# Minibinder variants against Salmonella typhimurium universal stress protein G

Target, universal stress protein G: MYKTIIMPVDVFEMELSDKAIRHAEFLAQQDGVIHLLHVLPGSASMSLHRFAADVRRFEEHLQHEAETRLQTMVGHFSIDPSRIKTHVRFGSVRDVVNEMGEELDADVVVIGSRNPSITTHLLGSNASSVVRHATLPVLVVR

Starting binder: GPETEFSEPDENGRKLYVFRLGDVTVYAKSKTLDDLYDGLELALKTDDEYEGKPKPKKIKIKKPNFDLILEFDEDDN

In silico complex, binder last:
């Protein structure tokens, strides 16, 4: 069934909604593994700038912060923490989700909303791009 | 790194980010990391435009999705 679930999240800008968590846990049943994924922006143009080393150090700091925040987010799930894996990647959310889906042979992508009252009718550009270009099933939890 | 700071969000949900790029201190205020990266890219371009030219002590830039302050280190004599 759903043995491998990818959940793209934004640990700096939103809390993953309880509703999205419950849907992912329902799909995972007793055996499924949930992969929390935060994709940080990256820019090839910045790697060519004279400040490339400074940009890299800044990005390493962001990666460490994202990893820490992802671990905190694991505590919001009710299933055994060993069934939740965390990932931080650089790139576009669309491409990374599809790449990870291939790497893990994932079954579904679950996308949640941070704040229903603010974003009840709007899908962010990243989530919209994932849905439009998905190579596997996508569940959008509003 | 050790020179990077994040603030609590303000009343509009915008956070202040402070970081160093060589001899430039960047103060960026934005709501999302995507907007922050747009601000960072503009900061790099702005610094490039002053290559080989006198730099002001401070440049302030306001955009709909981010604000920037670039503080240039004092020139060595």

All structures and binding effects described here are computed rather than measured.

## The first strand, its following turn and the mid-helix

The first design introduces Asp23→Asn in a binder loop, where the aspartate grazes target Arg50 and Phe51. With this substitution, the predicted hold on the target is essentially unchanged. The asparagine only brushes Phe51, suggesting that the charge matters little here. The starting binder remains the template, the best-ranked sequence so far, on which each new design is built.

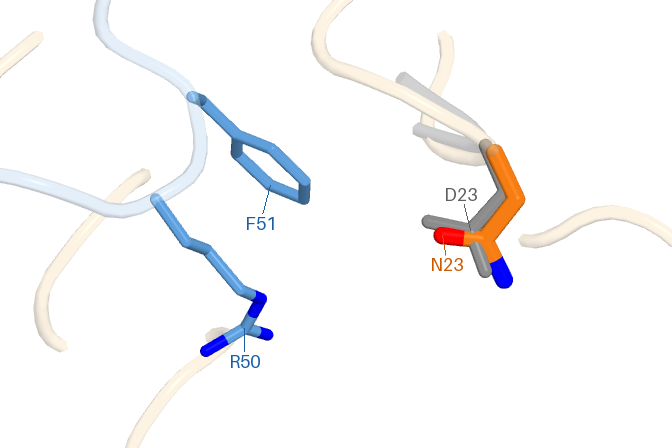
Binder Asp23→Asn beside target Arg50 and Phe51, with the old side chain gray, the new one orange and target residues blue. Throughout, dashed lines are the polar contacts of just the one model drawn; only those that persist from model to model count as bonds in the text.

Tyr17→Asn/Phe19→Gly/Glu41→Thr alters the binder's first strand and helix. On the strand, Tyr17 has no stable target contact and Phe19 rests on target Phe58, while helical Glu41 skims target Ser45 and Met46. Together, the substitutions have no appreciable effect on modelled binding. Neither new strand residue engages the target, and Thr41 only brushes Met46. Binder Val18 now meets Phe58, perhaps compensating for the missing ring. The template is retained.

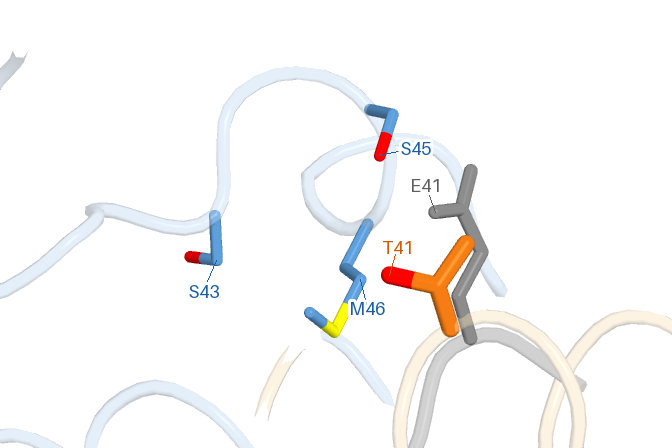
Binder Glu41→Thr with target Ser43, Ser45 and Met46.

Glu41→Asp shortens the same helical side chain beside target Ser45 and Met46. Its computed effect on binding is negative, and it is not kept. Asp41 gains a hydrogen bond to Ser45, but binder Tyr37 loses its hydrogen bonds to target Glu59 and the backbone of target Pro41. The new bond may come at the expense of how the helix is seated.

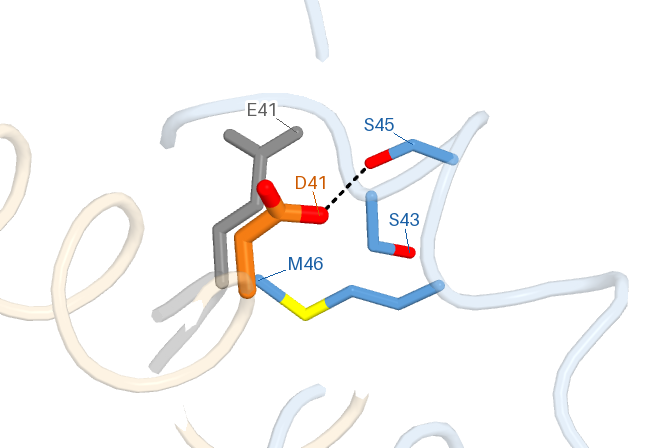
Binder Glu41→Asp with target Ser43, Ser45 and Met46.

Arg20→Glu reverses a charge on the binder's first strand, where the arginine just reaches target Asp54. The predicted hold loosens, so the template stands. Glu20 makes no lasting contact, and the backbone of binder Gly22 loses its hydrogen bond to Asp54. A negative charge near this acidic residue plausibly disfavors close approach of the turn.

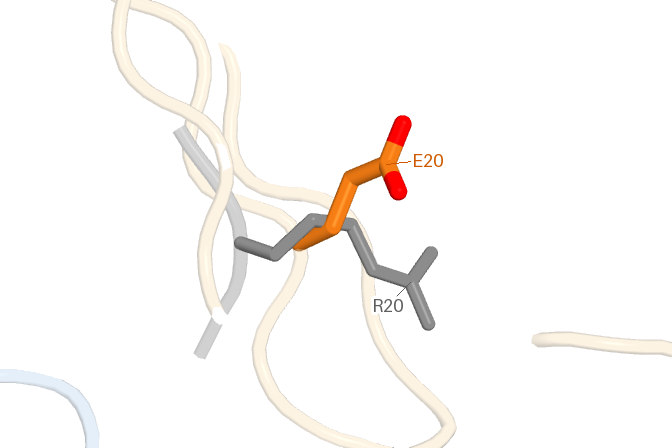
Binder Arg20→Glu, with no target residue close enough to be drawn.

Glu41→Leu makes the helical position bordering target Ser45 and Met46 hydrophobic. In this binder, it has little effect on expected binding and is not adopted. Leu41 packs against Met46, but binder Tyr37 loses that partner, and binder Phe19 and Leu40 leave target Phe58. Packing appears to be redistributed without net gain.

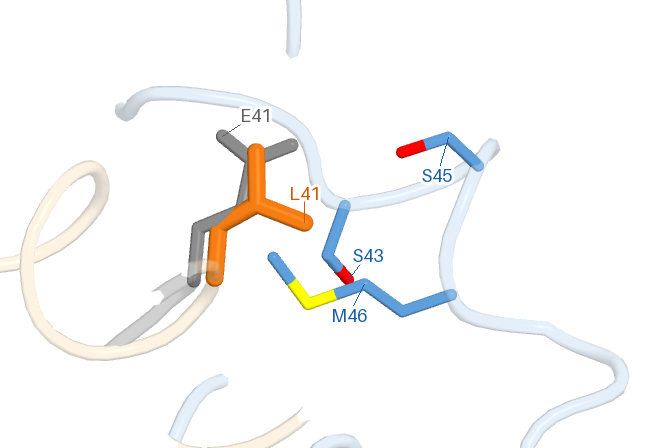
Binder Glu41→Leu with target Ser43, Ser45 and Met46.

## Positions around the target helix

Phe6→Ile lies in the binder's N-terminal loop, where the ring contacts His61, Leu62 and Glu65 of a target helix. The predicted effect on binding is strongly positive, and this design becomes the template. Ile6 retains His61 and Glu65, while binder Asp48 and Glu51 form salt bridges with target Arg50 elsewhere. A more compact hydrophobic side chain may let the whole binder settle better, although the local contacts alone do not explain so large a change.

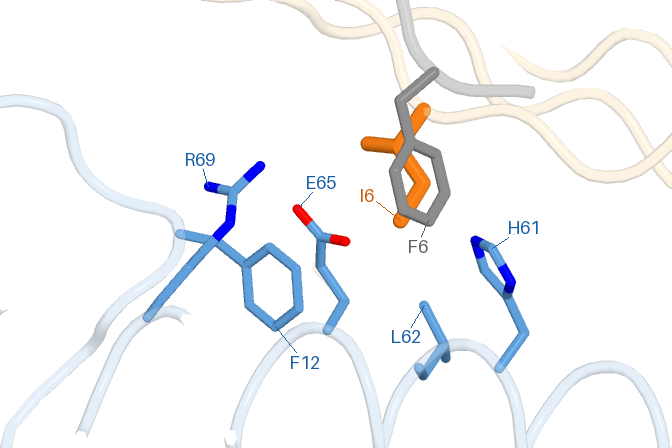
Binder Phe6→Ile among target Phe12, His61, Leu62, Glu65 and Arg69.

Val18→Lys adds a charge at a first-strand position with no persistent target contact. With it, the modelled hold is about the same, and valine stays. The lysine is also clear of the target, which probably explains the tolerance.

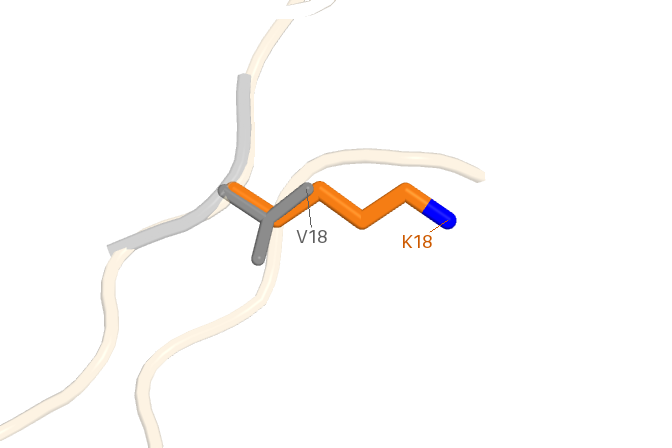
Binder Val18→Lys, with no target residue near enough to be shown.

Leu40→Ile changes a binder helix residue that lies against target Met46 and Val55. The substitution leaves predicted binding much as it was and is not carried forward. Ile40 keeps Met46 and exchanges Val55 for target Phe58, apparently an even trade within one hydrophobic patch.

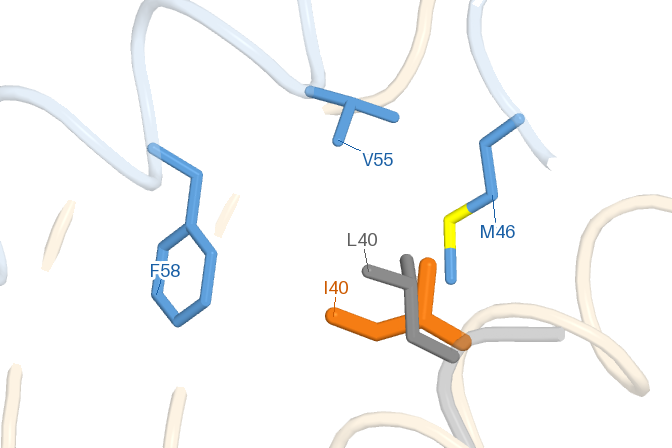
Binder Leu40→Ile with target Met46, Val55 and Phe58.

Thr4→Gln/Pro9→Met/Leu40→Phe enlarges three binder residues. In the N-terminal loop, Thr4 touches target Phe58 and His61 and Pro9 has no regular partner, while helical Leu40 touches target Met46 and Val55. The computed effect is strongly negative, and the template is unchanged. Gln4 adds contacts with target Arg57, Met9 reaches target Glu13 and Phe40 adds Phe58, but binder Lys15 loses its hydrogen bond to the backbone of target Phe12. The extra bulk may disturb the fit, though no single substitution can be blamed.

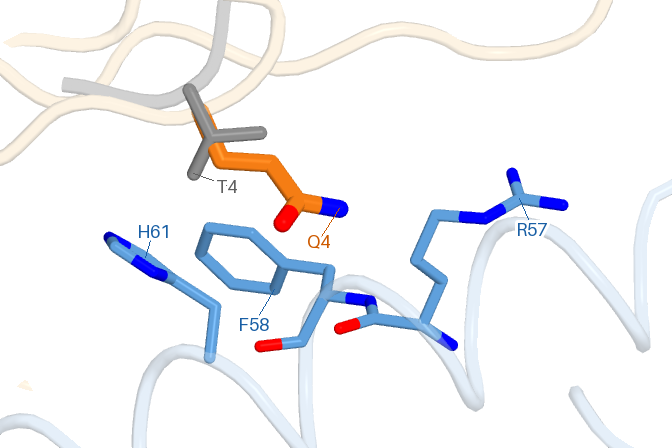
Binder Thr4→Gln with target Arg57, Phe58 and His61.

Ile6→Thr puts a smaller, polar residue where the binder loop meets target His61 and Glu65. The predicted hold loosens greatly, so isoleucine stays. Thr6 has no sustained contact, binder Thr4 leaves target Phe58, and the hydrogen bonds from binder Lys15 and Gly22 disappear. Since threonine is also β-branched, shape alone seems insufficient, and position 6 probably needs enough nonpolar surface to hold the binder in register.

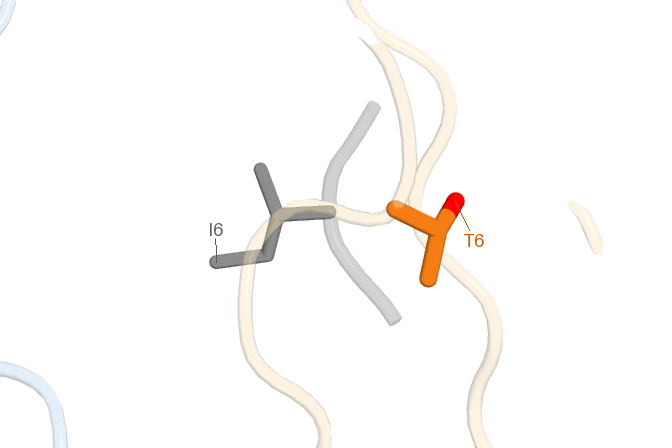
Binder Ile6→Thr, with the old binder laid onto the new pose and no target residue close enough to be drawn.

Leu21→Trp enlarges a first-strand residue that contacts target Phe51 and Asp54. When introduced into this binder, it improves predicted binding, and the design becomes the template. Trp21 keeps both partners and adds target Val55, so the broad indole may cover more of this hydrophobic surface. Elsewhere, binder Glu3 gains a salt bridge with target Arg57, while binder Thr4 and Ile6 withdraw from target His61.

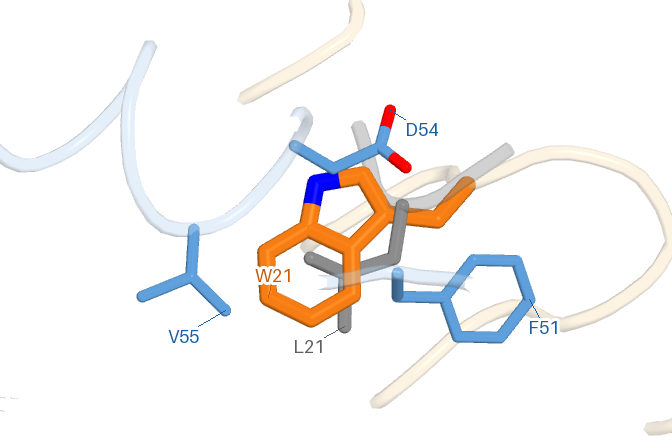
Binder Leu21→Trp with target Phe51, Asp54 and Val55.

## The start of the binder helix

Ile6→Trp/Val24→Thr/Asp34→Phe spans the binder's N-terminal loop, second strand and helix. In this template, Ile6 only grazes target Phe58, Val24 rests on target Phe51, and Asp34 skims target Pro41 and Asn126. The effect on modelled binding is strongly negative, and the design is set aside. Trp6 contacts target Phe12, Phe58, His61 and Leu62, and Phe34 contacts target Val39, Pro41 and Val93, whereas Thr24 scarcely reaches Phe51. The large rings may displace other interactions, including the lost salt bridge from binder Glu3, but individual contributions are unresolved.

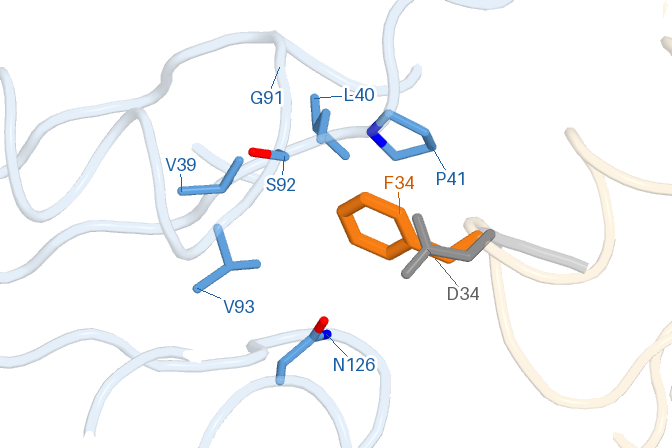
Binder Asp34→Phe near target Val39, Pro41, Val93 and Asn126.

Lys15→Arg/Trp21→Leu/Leu33→Thr changes two first-strand residues and one early in the helix. Binder Lys15 brushes target Glu13, Trp21 covers target Phe51, Asp54 and Val55, and Leu33 contacts target Phe12, Pro41 and Leu62. The predicted hold tightens slightly, and all three substitutions enter the template. Arg15 packs against Phe12 and hydrogen-bonds to its backbone, despite the nearby like charge of target Arg69. Thr33 contacts target Phe12 and Leu40, while Leu21 gives up Val55. Because tryptophan alone outranks leucine at position 21, the gain probably comes from Arg15, Thr33 or both.

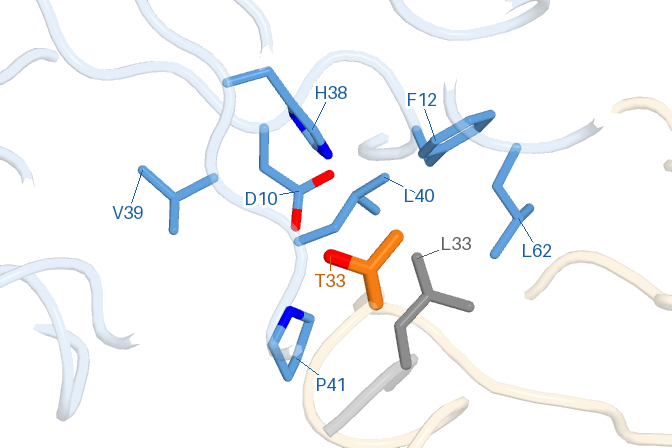
Binder Leu33→Thr near target Asp10, Phe12, Leu40, Pro41 and Leu62.

Phe19→Asp/Thr33→Phe/Lys55→Trp replaces a strand residue on target Phe58, a helix residue on target Phe12 and Leu40, and a loop lysine near target Arg50. The combination severely impairs predicted binding and is not retained. The binder cannot be placed reliably, so no contacts can explain the result. A charge facing Phe58 and crowding at position 33 are both possible causes.

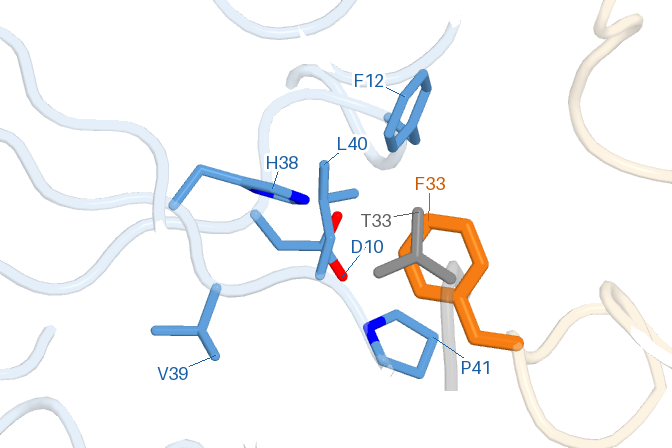
Binder Thr33→Phe with target Asp10, Phe12, His38, Val39, Leu40 and Pro41.

## The first strand and its flanking loops

Asp23→Asn recurs in a template where the loop aspartate forms a salt bridge with target Arg50. Its computed effect is neutral, and aspartate stays. Asn23 loses the bridge and only skims target Phe51. The bridge seems dispensable, perhaps because binder Asp47 also pairs with Arg50.

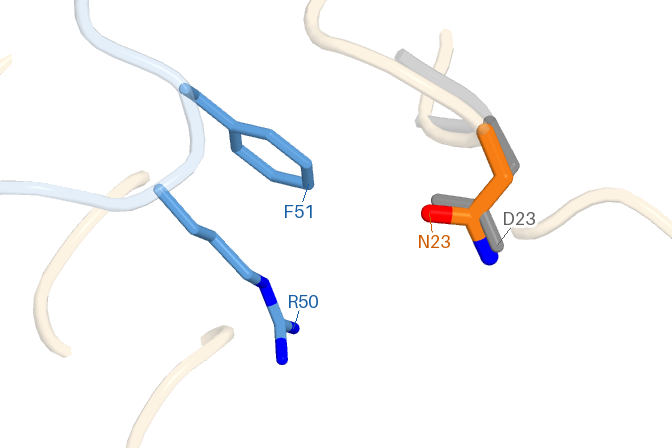
Binder Asp23→Asn with target Arg50 and Phe51.

Gly13→Leu adds a side chain to a binder loop that just reaches target Met14. The expected hold is essentially unchanged, and glycine is kept. Leu13 packs against Met14, but binder Tyr37 leaves target Met46 and the salt bridge from binder Asp23 is lost, possibly offsetting the gain.

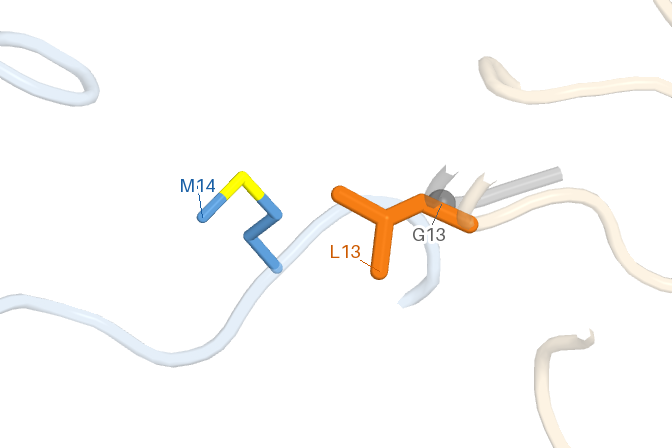
Binder Gly13→Leu beside target Met14.

Phe19→Ile removes the first-strand ring that rests on target Phe58. It has no clear effect on predicted binding, and the template stands. Ile19 still reaches Phe58, suggesting, as does the earlier glycine-containing design, that an aromatic residue is not required here.

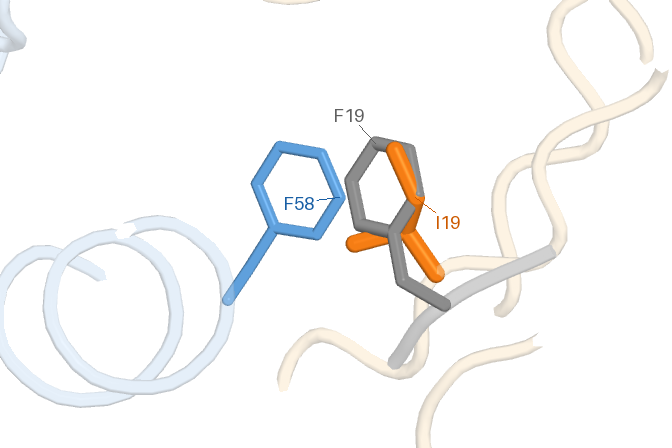
Binder Phe19→Ile beside target Phe58.

Arg15→Leu/Tyr17→Trp/Asp48→Glu alters the binder's first strand and helix. Arg15 packs against and hydrogen-bonds to target Phe12, Tyr17 contacts target Leu62, and Asp48 contacts target His49. The predicted effect is strongly negative, and the design is not kept. Leu15 touches Phe12 without the hydrogen bond, Trp17 spans Phe12 and Leu62, and Glu48 adds a hydrogen bond to His49. Binder Thr4 loses target Phe58 and His61. The missing bond and the disturbed loop may both contribute, but the substitutions are not tested separately.

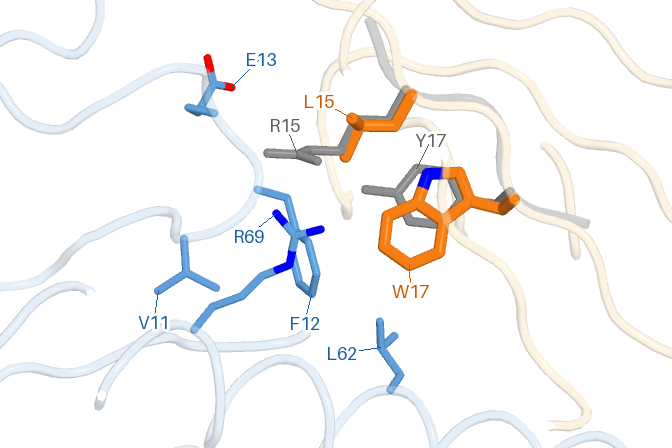
Binder Arg15→Leu/Tyr17→Trp with target Val11, Phe12, Glu13, Leu62 and Arg69.

## The interface as a whole

The best-ranked design carries Phe6→Ile/Lys15→Arg/Leu33→Thr. Its interface is modelled with confidence, and its predicted binding is far better than that of the starting binder.

Final binder: GPETEISEPDENGRRLYVFRLGDVTVYAKSKTTDDLYDGLELALKTDDEYEGKPKPKKIKIKKPNFDLILEFDEDDN

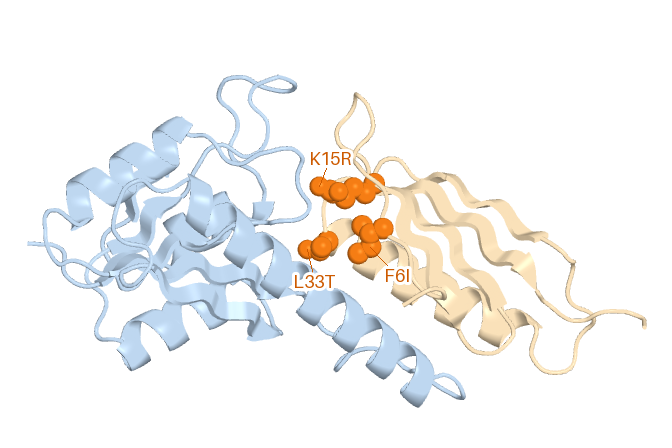
The final complex, with the target pale blue, the binder pale orange and side chains that differ from the start shown as orange spheres.

The predictions favor hydrophobic coverage of target Met46, Phe51, Val55, Phe58 and Leu62, supplied largely by binder Leu21, Leu36, Tyr37, Leu40 and Leu44. Polar contacts border this surface, with binder Tyr37 bonding to target Glu59, the binder Gly22 backbone to target Asp54, and binder Asp47 pairing with target Arg50.

The clearest preference is for a medium-sized hydrophobic residue at binder position 6, where isoleucine far outranks phenylalanine and threonine. Near target Phe12, binder Arg15 and Thr33 are modestly favored, on joint evidence only. Tryptophan at position 21 is favored as a single substitution but is untested alongside that pair. Binder positions 13, 18, 19, 23 and 40 tolerate the single substitutions examined.

The predictions disfavor glutamate at binder position 20, aspartate at 41, and the tested combinations that introduce large aromatic residues at the interface. Added contacts do not reliably improve predicted binding when existing packing and hydrogen bonds are lost in exchange.